# Reading the interface of a gluconokinase minibinder

The target is bacterial gluconokinase, an enzyme that phosphorylates gluconate using ATP. The site is made mostly of helices and loops, drawn from the N-terminal region and from a stretch in the second half of the chain. The binder has 86 residues and meets the site with three helices.

Target sequence: MGVAGSGKSAVGEALAARLGAVYVEGDRLHPPANIAKMSSGVPLTDADRWPWLATVGATLAGVTGTVIVGCSALKRSYRDRIRAEAEGPVTFVHLRGSRELIATRMSARAGHFMPLSLLDSQFAALEPPAPAENAITVDIDRPLSEIVALIAHHFAERAA

Starting binder sequence: SKEIERFFRDLLDLLMAAIYDIQQGKLSKEEAIEILYRFYKFLRDKGEEMKEEAEYMKRFMRKVMDKELKDYDTEEAREIRKFLNQ

Backbone model:
Amino acid sequence: MGVAGSGKSAVGEALAARLGAVYVEGDRLHPPANIAKMSSGVPLTDADRWPWLATVGATLAGVTGTVIVGCSALKRSYRDRIRAEAEGPVTFVHLRGSRELIATRMSARAGHFMPLSLLDSQFAALEPPAPAENAITVDIDRPLSEIVALIAHHFAERAA
Amino acid sequence: SKEIERFFRDLLDLLMAAIYDIQQGKLSKEEAIEILYRFYKFLRDKGEEMKEEAEYMKRFMRKVMDKELKDYDTEEAREIRKFLNQ
């Protein structure tokens, strides 16, 4: 989990490769009604998100072995819904970065300046996970391989 | 490439957040166009590499341009509209 530009897909895919797990892109789990609503230019409400978040949770429950789902999951209520539907242990990995770091990375990737204000609503919506949520926080001001190694070490410790 | 695909997902999240702010009246029309112009430039230059994702982003942009920004007429706004209606 994390704000846009925190590297959820890159970390999730690399972690899945390292663990022999399946990676699933959470944005692809929206029900047809949400896709139709967004396609018509109508914003999603939290009511629209609950079936999607339930599907994210069900995806975590429905795979034999380890599955990793990329999802922003910025609010605790969203994480609670995912956890309730998974019917088993869910670890949230918070990819934490400063607004400035993420804006700099986004601008470099875009090939032109992306305003800091673009990130304001992401950080305003972010409710950092509490320790009680079975969550770990990883600072992203480091190489991708180090981020993945820290996460993988956490899961290796639990398996032991 | 995987890097371009990942970047499009990040941009979609940011675009949807920006559209929400525009629809809630949190941005001036000038601020809104400045942001949408940056998305337009990226899609113009890189959109062919991820056509499905680009078309998805274009639908959101087209809707907000036709509704909340309907009568806002600048050179940038015209350029965005021309691109979205190709």
């Amino acid at each position: 989990m994390g704000v846009a530009g925190s590297g959820k897909s890159a970390v999730g895919e690399a972690l899945a490769a390292r663990l022999g797990a399946v990676y699933v892109e959470g944005d692809r789990l929206h029900p047809p009604a949400n896709i139709a609503k967004m396609s018509s230019g109508v914003p999603l409400t939290d009511a629209d998100r609950w079936p999607w978040l339930a599907t994210v949770g069900a995806t975590l429950a429905g795979v034999t072995g380890t599955v990793i789902v990329g999802c922003s999951a910025l609010k605790r209520s969203y994480r609670d819904r995912i956890r309730a539907e998974a019917e088993g242990p869910v670890t949230f990995v918070h990819l934490r970065g400063s607004r400035e770091l993420i804006a700099t990375r986004m601008s470099a990737r875009a090939g032109h300046f992306m305003p800091l204000s673009l990130l304001d609503s992401q950080f305003a919506a972010l409710e950092p996970p509490a320790p009680a949520e079975n969550a770990i926080t990883v600072d992203i001001d480091r190489p991708l391989s180090e981020i993945v190694a820290l996460i993988a070490h956490h899961f290796a410790e639990r398996a032991a | 490439s995987k890097e371009i695909e990942r970047f499009f997902r990040d941009l979609l999240d940011l675009l949807m957040a920006a559209i929400y702010d525009i629809q809630q009246g949190k941005l001036s029309k000038e601020e809104a166009i400045e942001i949408l112009y940056r998305f337009y430039k990226f899609l113009r230059d890189k959109g062919e590499e991820m056509k499905e994702e680009a078309e998805y982003m274009k639908r959101f942009m087209r809707k907000v341009m036709d509704k909340e920004l309907k009568d806002y007429d600048t050179e940038e706004a015209r350029e965005i509209r021309k691109f979205l209606n190709q």

The structures here are modeled, so every effect on binding is a prediction, not a measurement.

At the start, binder helix 1 runs past target G5, E13, E25, M106 and R109. Helix 2 lies against target A110, H112, M114 and L118, and helix 3 meets target M38. Each trial makes one mutation in the working design, the best variant so far, and is compared with it.

## Helices 2 and 3 beside the target's loops

In trial 1, F60W reduces predicted binding. Binder F60, on helix 3, rests against target M38, whereas the tryptophan variant cannot be placed with confidence. Both side chains are aromatic, so the larger ring system may simply be hard to accommodate. The working design keeps F60.

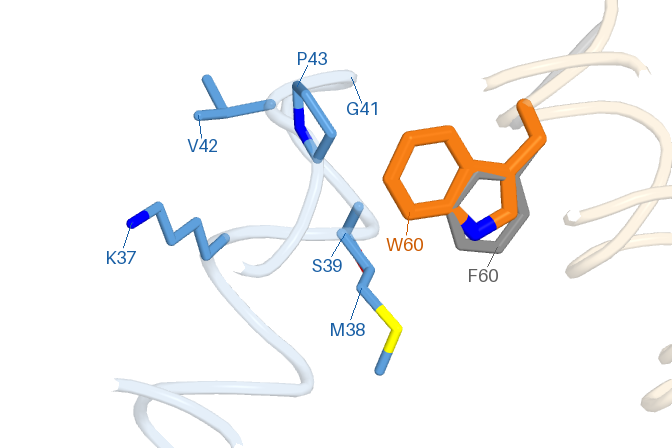
F60W is overlaid on the earlier pose near target M38, G41, V42 and P43, with the old side chain gray, the new one orange and target residues blue. Here and below, any dashes link polar atoms that lie close in one sampled model; the text follows the consensus of the predictions, so the two can differ.

Trial 2, K41R, leaves predicted binding essentially unchanged. Binder K41 on helix 2 only grazes target H112. Arginine keeps the charge and lies more fully against that histidine, but binder M16 loses its packing with target M38. The gain and loss may cancel, and K41 stays.

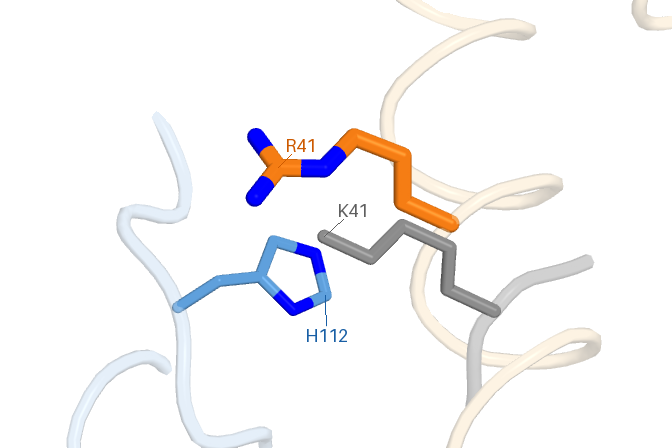
K41R is shown beside target H112.

With K63E in trial 3, predicted binding is weaker. Binder K63 on helix 3 makes only glancing contact with target S40 and G41, and the variant has no reliable pose. Such light contacts do not explain the cost of reversing the charge. K63 is retained.

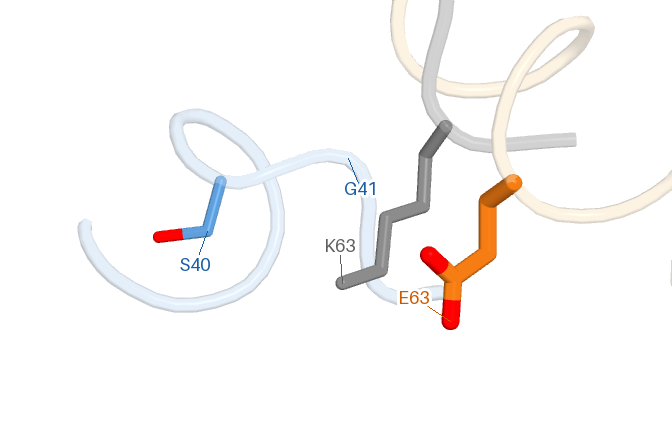
K63E is shown beside target S40 and G41.

Trial 4 makes R59N, and predicted binding is improved. Binder R59 on helix 3 hardly reaches target S39, while asparagine sits against that serine and hydrogen-bonds to its backbone. A short amide probably suits this spot because it can meet the backbone without a long, flexible chain having to be held still. R59N enters the working design.

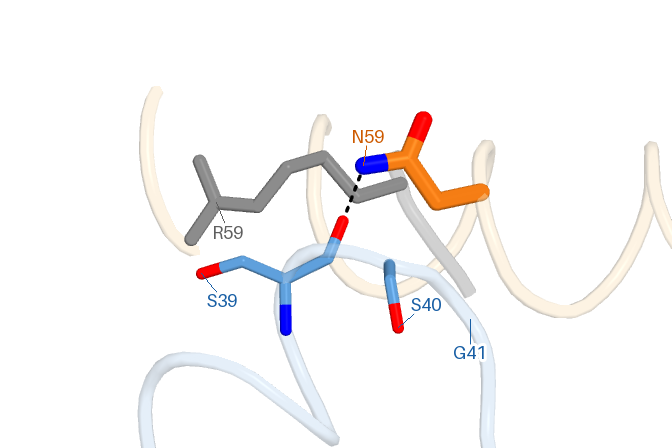
R59N is shown with target S39, S40 and G41.

## Nonpolar contacts at target M106 and M38

Predicted binding is much weaker with L11I in trial 5. Binder L11 on helix 1 leans on target M106, and the isoleucine variant yields no trustworthy pose. The two residues are isomers, but isoleucine branches closer to the backbone and is less favorable in a helix. Shape therefore seems to matter here beyond hydrophobicity, and L11 stays.

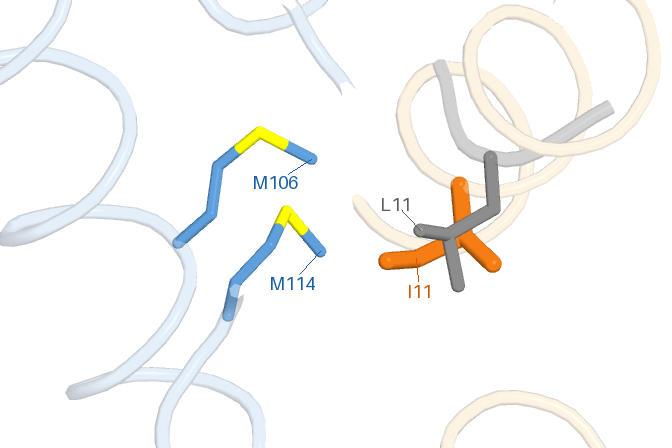
L11I is shown with target M106 and M114.

In trial 6, F60N greatly reduces predicted binding. In the current working design, binder F60 covers target M38, G41, V42 and P43. The variant's placement is uncertain, but a small polar amide is unlikely to replace that broad nonpolar contact. Together with F60W, this suggests that phenylalanine fits the patch in both size and character, and it is kept.

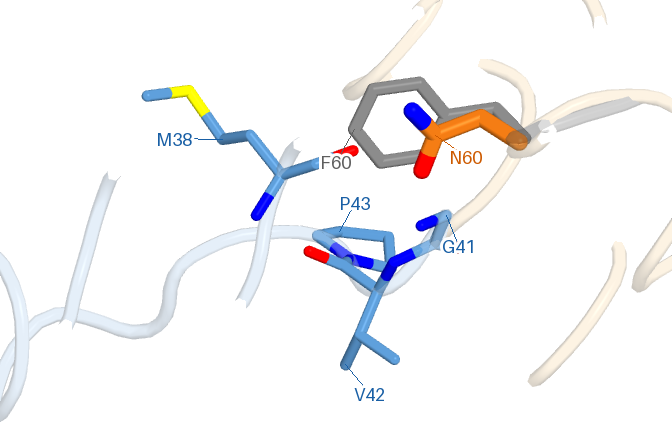
F60N is overlaid on the earlier pose beside target M38, G41, V42 and P43.

## The start of helix 1, facing target R109 and E13

Trial 7, F7D, is inferior by the score. Binder F7 lies against target M106, R109 and A110. Aspartate forms a salt bridge with R109 but gives up the other two neighbors, and binder E5 loses a salt bridge to target R28. The new ion pair apparently does not repay those losses, so the mutation is dropped.

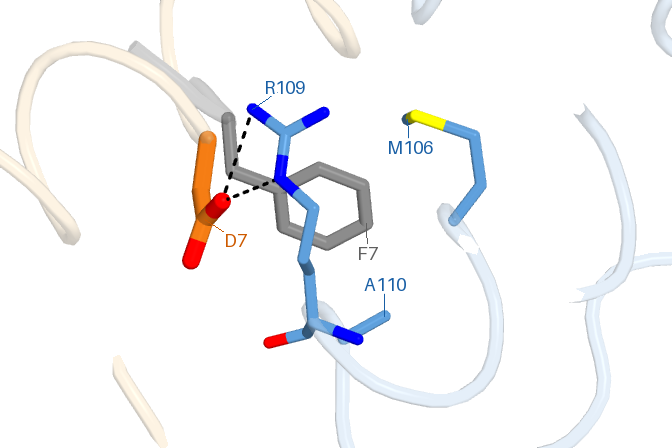
F7D is shown with target M106, R109 and A110.

E3K, in trial 8, makes predicted binding far weaker. Binder E3 only brushes target R109, and the lysine variant has no dependable pose. Charges act beyond direct contact, so turning an attraction to R109 into a repulsion is a plausible cause. E3 remains.

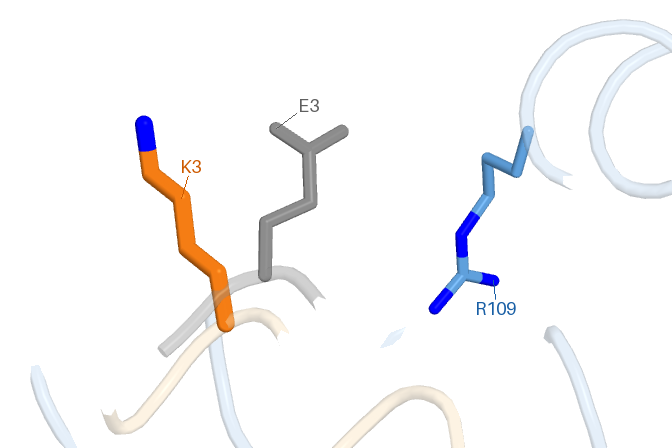
E3K is overlaid on the earlier pose beside target R109.

Trial 9 introduces R6W, and predicted binding is about the same. Binder R6 lies along target S9 and A10 and forms a salt bridge with target E13. Tryptophan packs against all three, while binder R38 loses contact with target M114. The broad ring may make up for the missing ion pair, but with no clear gain the working design keeps R6.

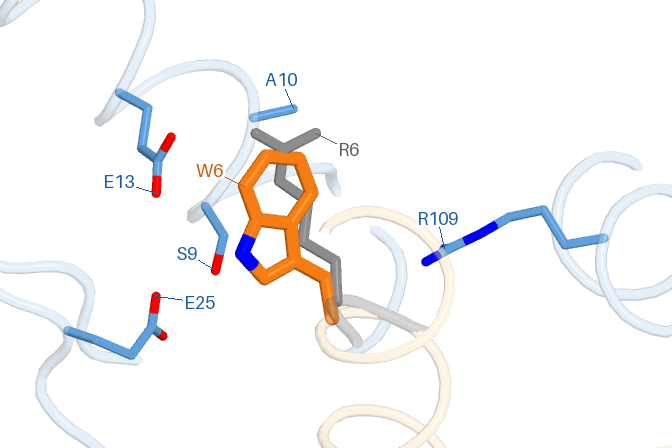
R6W is shown with target S9, A10, E13, E25 and R109.

With R6T in trial 10, predicted binding is sharply reduced. No confident placement emerges to compare with the arginine's contacts at target S9, A10 and E13. Since uncharged tryptophan is tolerated, loss of charge alone is an unlikely explanation. Threonine may be too short to cover this surface, and it also suits helices poorly. R6 stays.

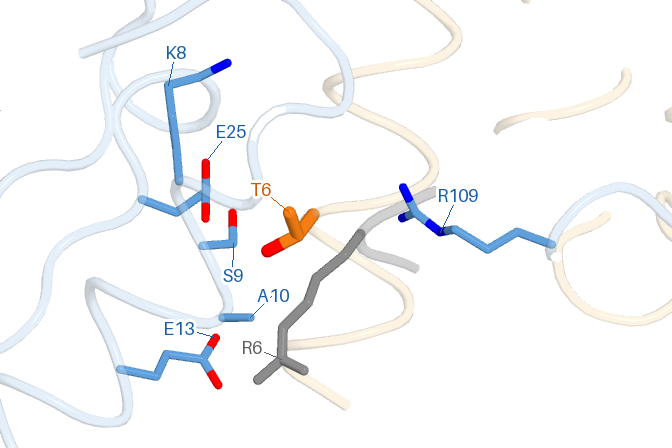
R6T is overlaid on the earlier pose near target S9, A10 and E13.

## Helix 1 across target K8, D27 and R109

In trial 11, D13E makes predicted binding stronger. Binder D13 sits close to target D27, placing two negative charges together. Glutamate, one methylene longer, reaches a salt bridge with target K8 and packs against target A4 and Q122. The extra length appears to move the same charge into more favorable surroundings. Although binder R38 loses contact with target M114, D13E is carried forward.

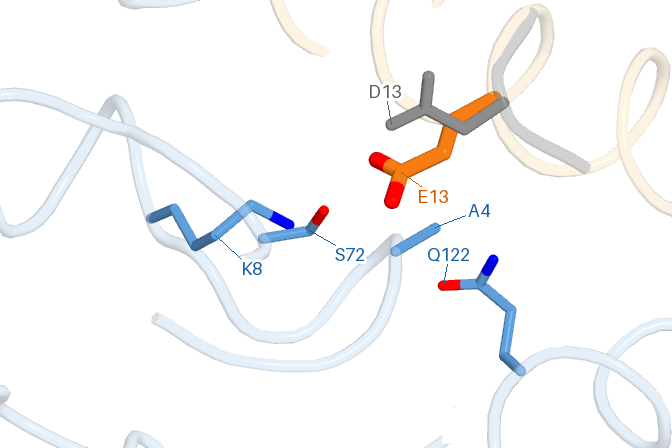
D13E is shown with target A4, K8, S72 and Q122.

Trial 12, E13F, is far inferior by the score. Phenylalanine gives up the salt bridge to target K8 and only skims target A4 and D27. The binder shifts, losing both the salt bridge from its E3 to target R109 and the hydrogen bond from its Y56 to target S39. A bulky nonpolar ring seems ill suited to this charged spot, with effects that spread across the interface. Binder E13 is kept.

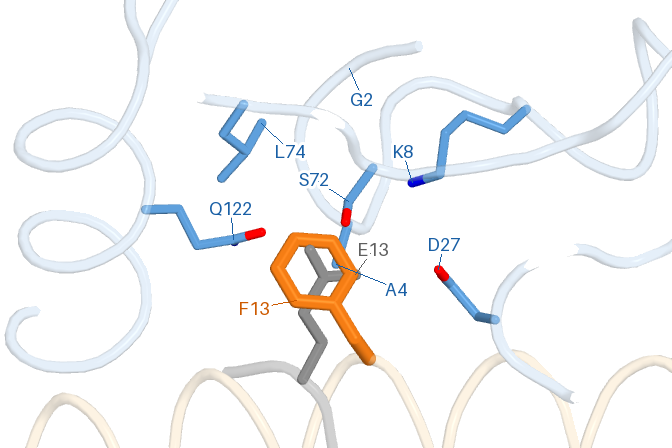
E13F is shown near target A4, K8, D27 and Q122.

Predicted binding is improved by F7L in trial 13. Leucine keeps the contacts with target R109 and A110 but lets go of M106. Elsewhere, binder L11 gains packing with target M114, binder F42 meets target H112, and binder D45 hydrogen-bonds to that histidine. A smaller side chain may let these neighbors settle closer, though F7D suggests it should remain nonpolar. F7L joins the working design.

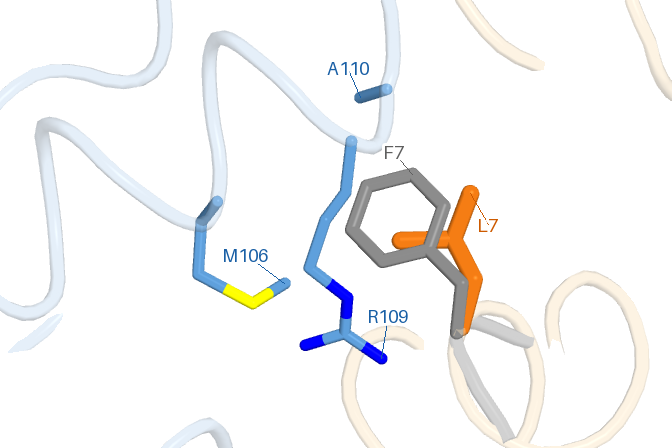
F7L is shown with target M106, R109 and A110.

Trial 14 makes D10N, and predicted binding is greatly reduced. Binder D10 hydrogen-bonds to the backbone of target G5, packs against target G5 and M106, and forms a salt bridge with target R109. With asparagine, the binder adopts a different pose in which N10 only lightly touches target M38 and R49. The side chains are nearly equal in size, which points to the carboxylate as an anchor for the pose. D10 stays.

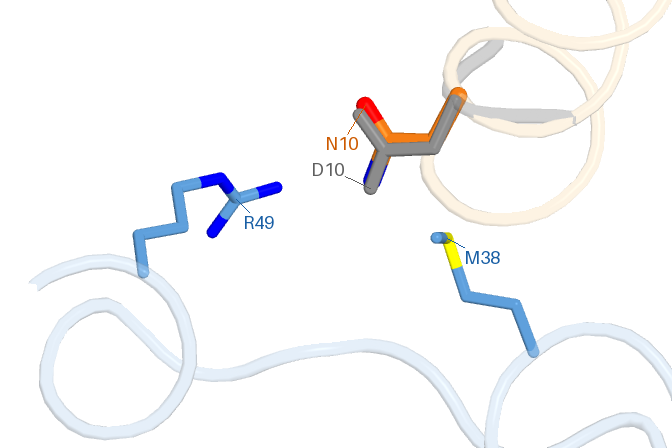
D10N is shown near target M38 and R49, with the earlier binder overlaid on the new pose.

## Helix 2 against the target's H112 loop

R38F, in trial 15, is superior by the score. In the working design, binder R38 packs only against target F113. Phenylalanine spreads across target A110, H112, F113, M114, P115 and L118, a largely nonpolar surface that probably suits a ring better than a charged group.

Nearby, binder E34 gains contact with target P115, and binder K41 with target H112. Helix 1 gives up some packing, as binder L7, L11 and Q23 lose target A110, M114 and P43, respectively. R38F is carried forward despite that trade.

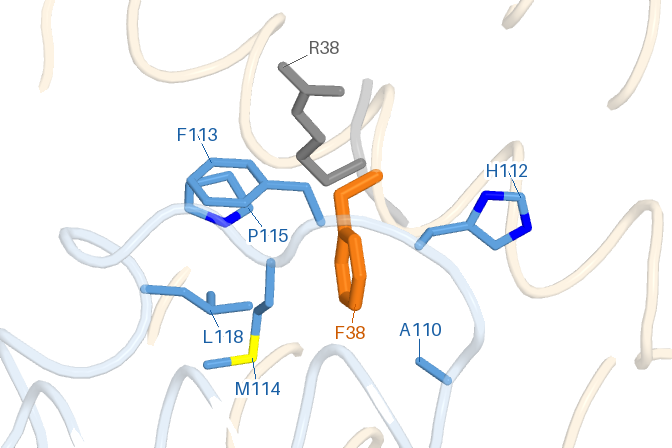
R38F is shown with target A110, H112, F113, M114, P115 and L118.

## Between target K8 and D27

In trial 16, E13N leaves predicted binding roughly unchanged. Binder E13 touches target A4 and pairs with target K8, whereas asparagine hydrogen-bonds to target D27. Binder Q23 regains target P43, and binder R9 loses its salt bridge to target D27. A neutral amide doing about as well suggests that the earlier gain from D13E may owe something to relieving repulsion with D27, and that the K8 bridge is replaceable. The working design keeps E13.

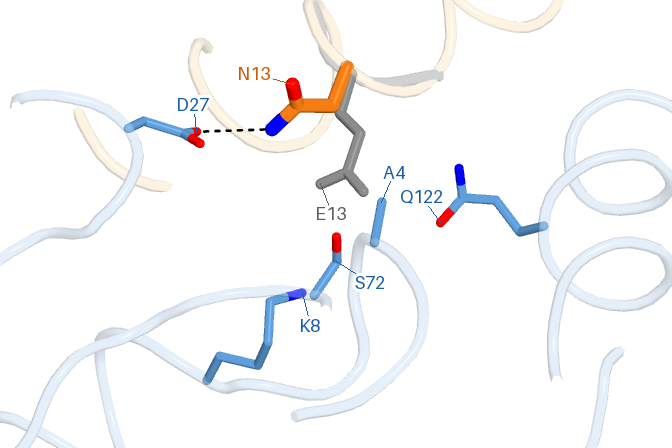
E13N is shown with target A4, K8, D27, S72 and Q122.

## The whole interface

The best design overall carries F7L+D13E+R38F+R59N. Its predicted binding is much stronger than that of the starting binder, and its interface is modeled with confidence.

Final binder sequence: SKEIERLFRDLLELLMAAIYDIQQGKLSKEEAIEILYFFYKFLRDKGEEMKEEAEYMKNFMRKVMDKELKDYDTEEAREIRKFLNQ

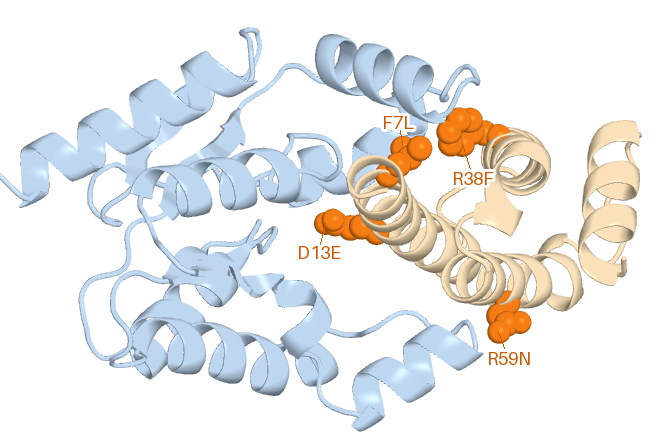
The final complex is shown with the target pale blue, the binder pale orange and the side chains that differ from the start as orange spheres.

On helix 1, the predictions favor well-placed negative charges: binder D10 at target G5 and R109, and binder E3 also facing R109. Binder position 13 does best with a polar side chain that avoids a charge clash with target D27, either glutamate reaching target K8 or asparagine bonding to D27 itself. Binder position 6 appears to need a large side chain, with arginine and tryptophan faring about equally.

Around these polar contacts, the predictions favor nonpolar side chains of particular shapes. Leucine is preferred at binder positions 7 and 11, beside target R109 and M106. Phenylalanine is preferred at binder position 38, on the target's H112 loop, and at binder position 60, on the patch from target M38 to P43. Helix 3 also benefits from N59 bonding to the backbone of target S39.

The predictions argue against reversing the charge at binder positions 3 and 63, neutralizing position 10, or placing aspartate at 7 or 13. They also disfavor threonine at 6, isoleucine at 11, phenylalanine at 13, and either tryptophan or asparagine at 60. Even similar-looking replacements deserve caution, since D10N and L11I both carry large predicted costs.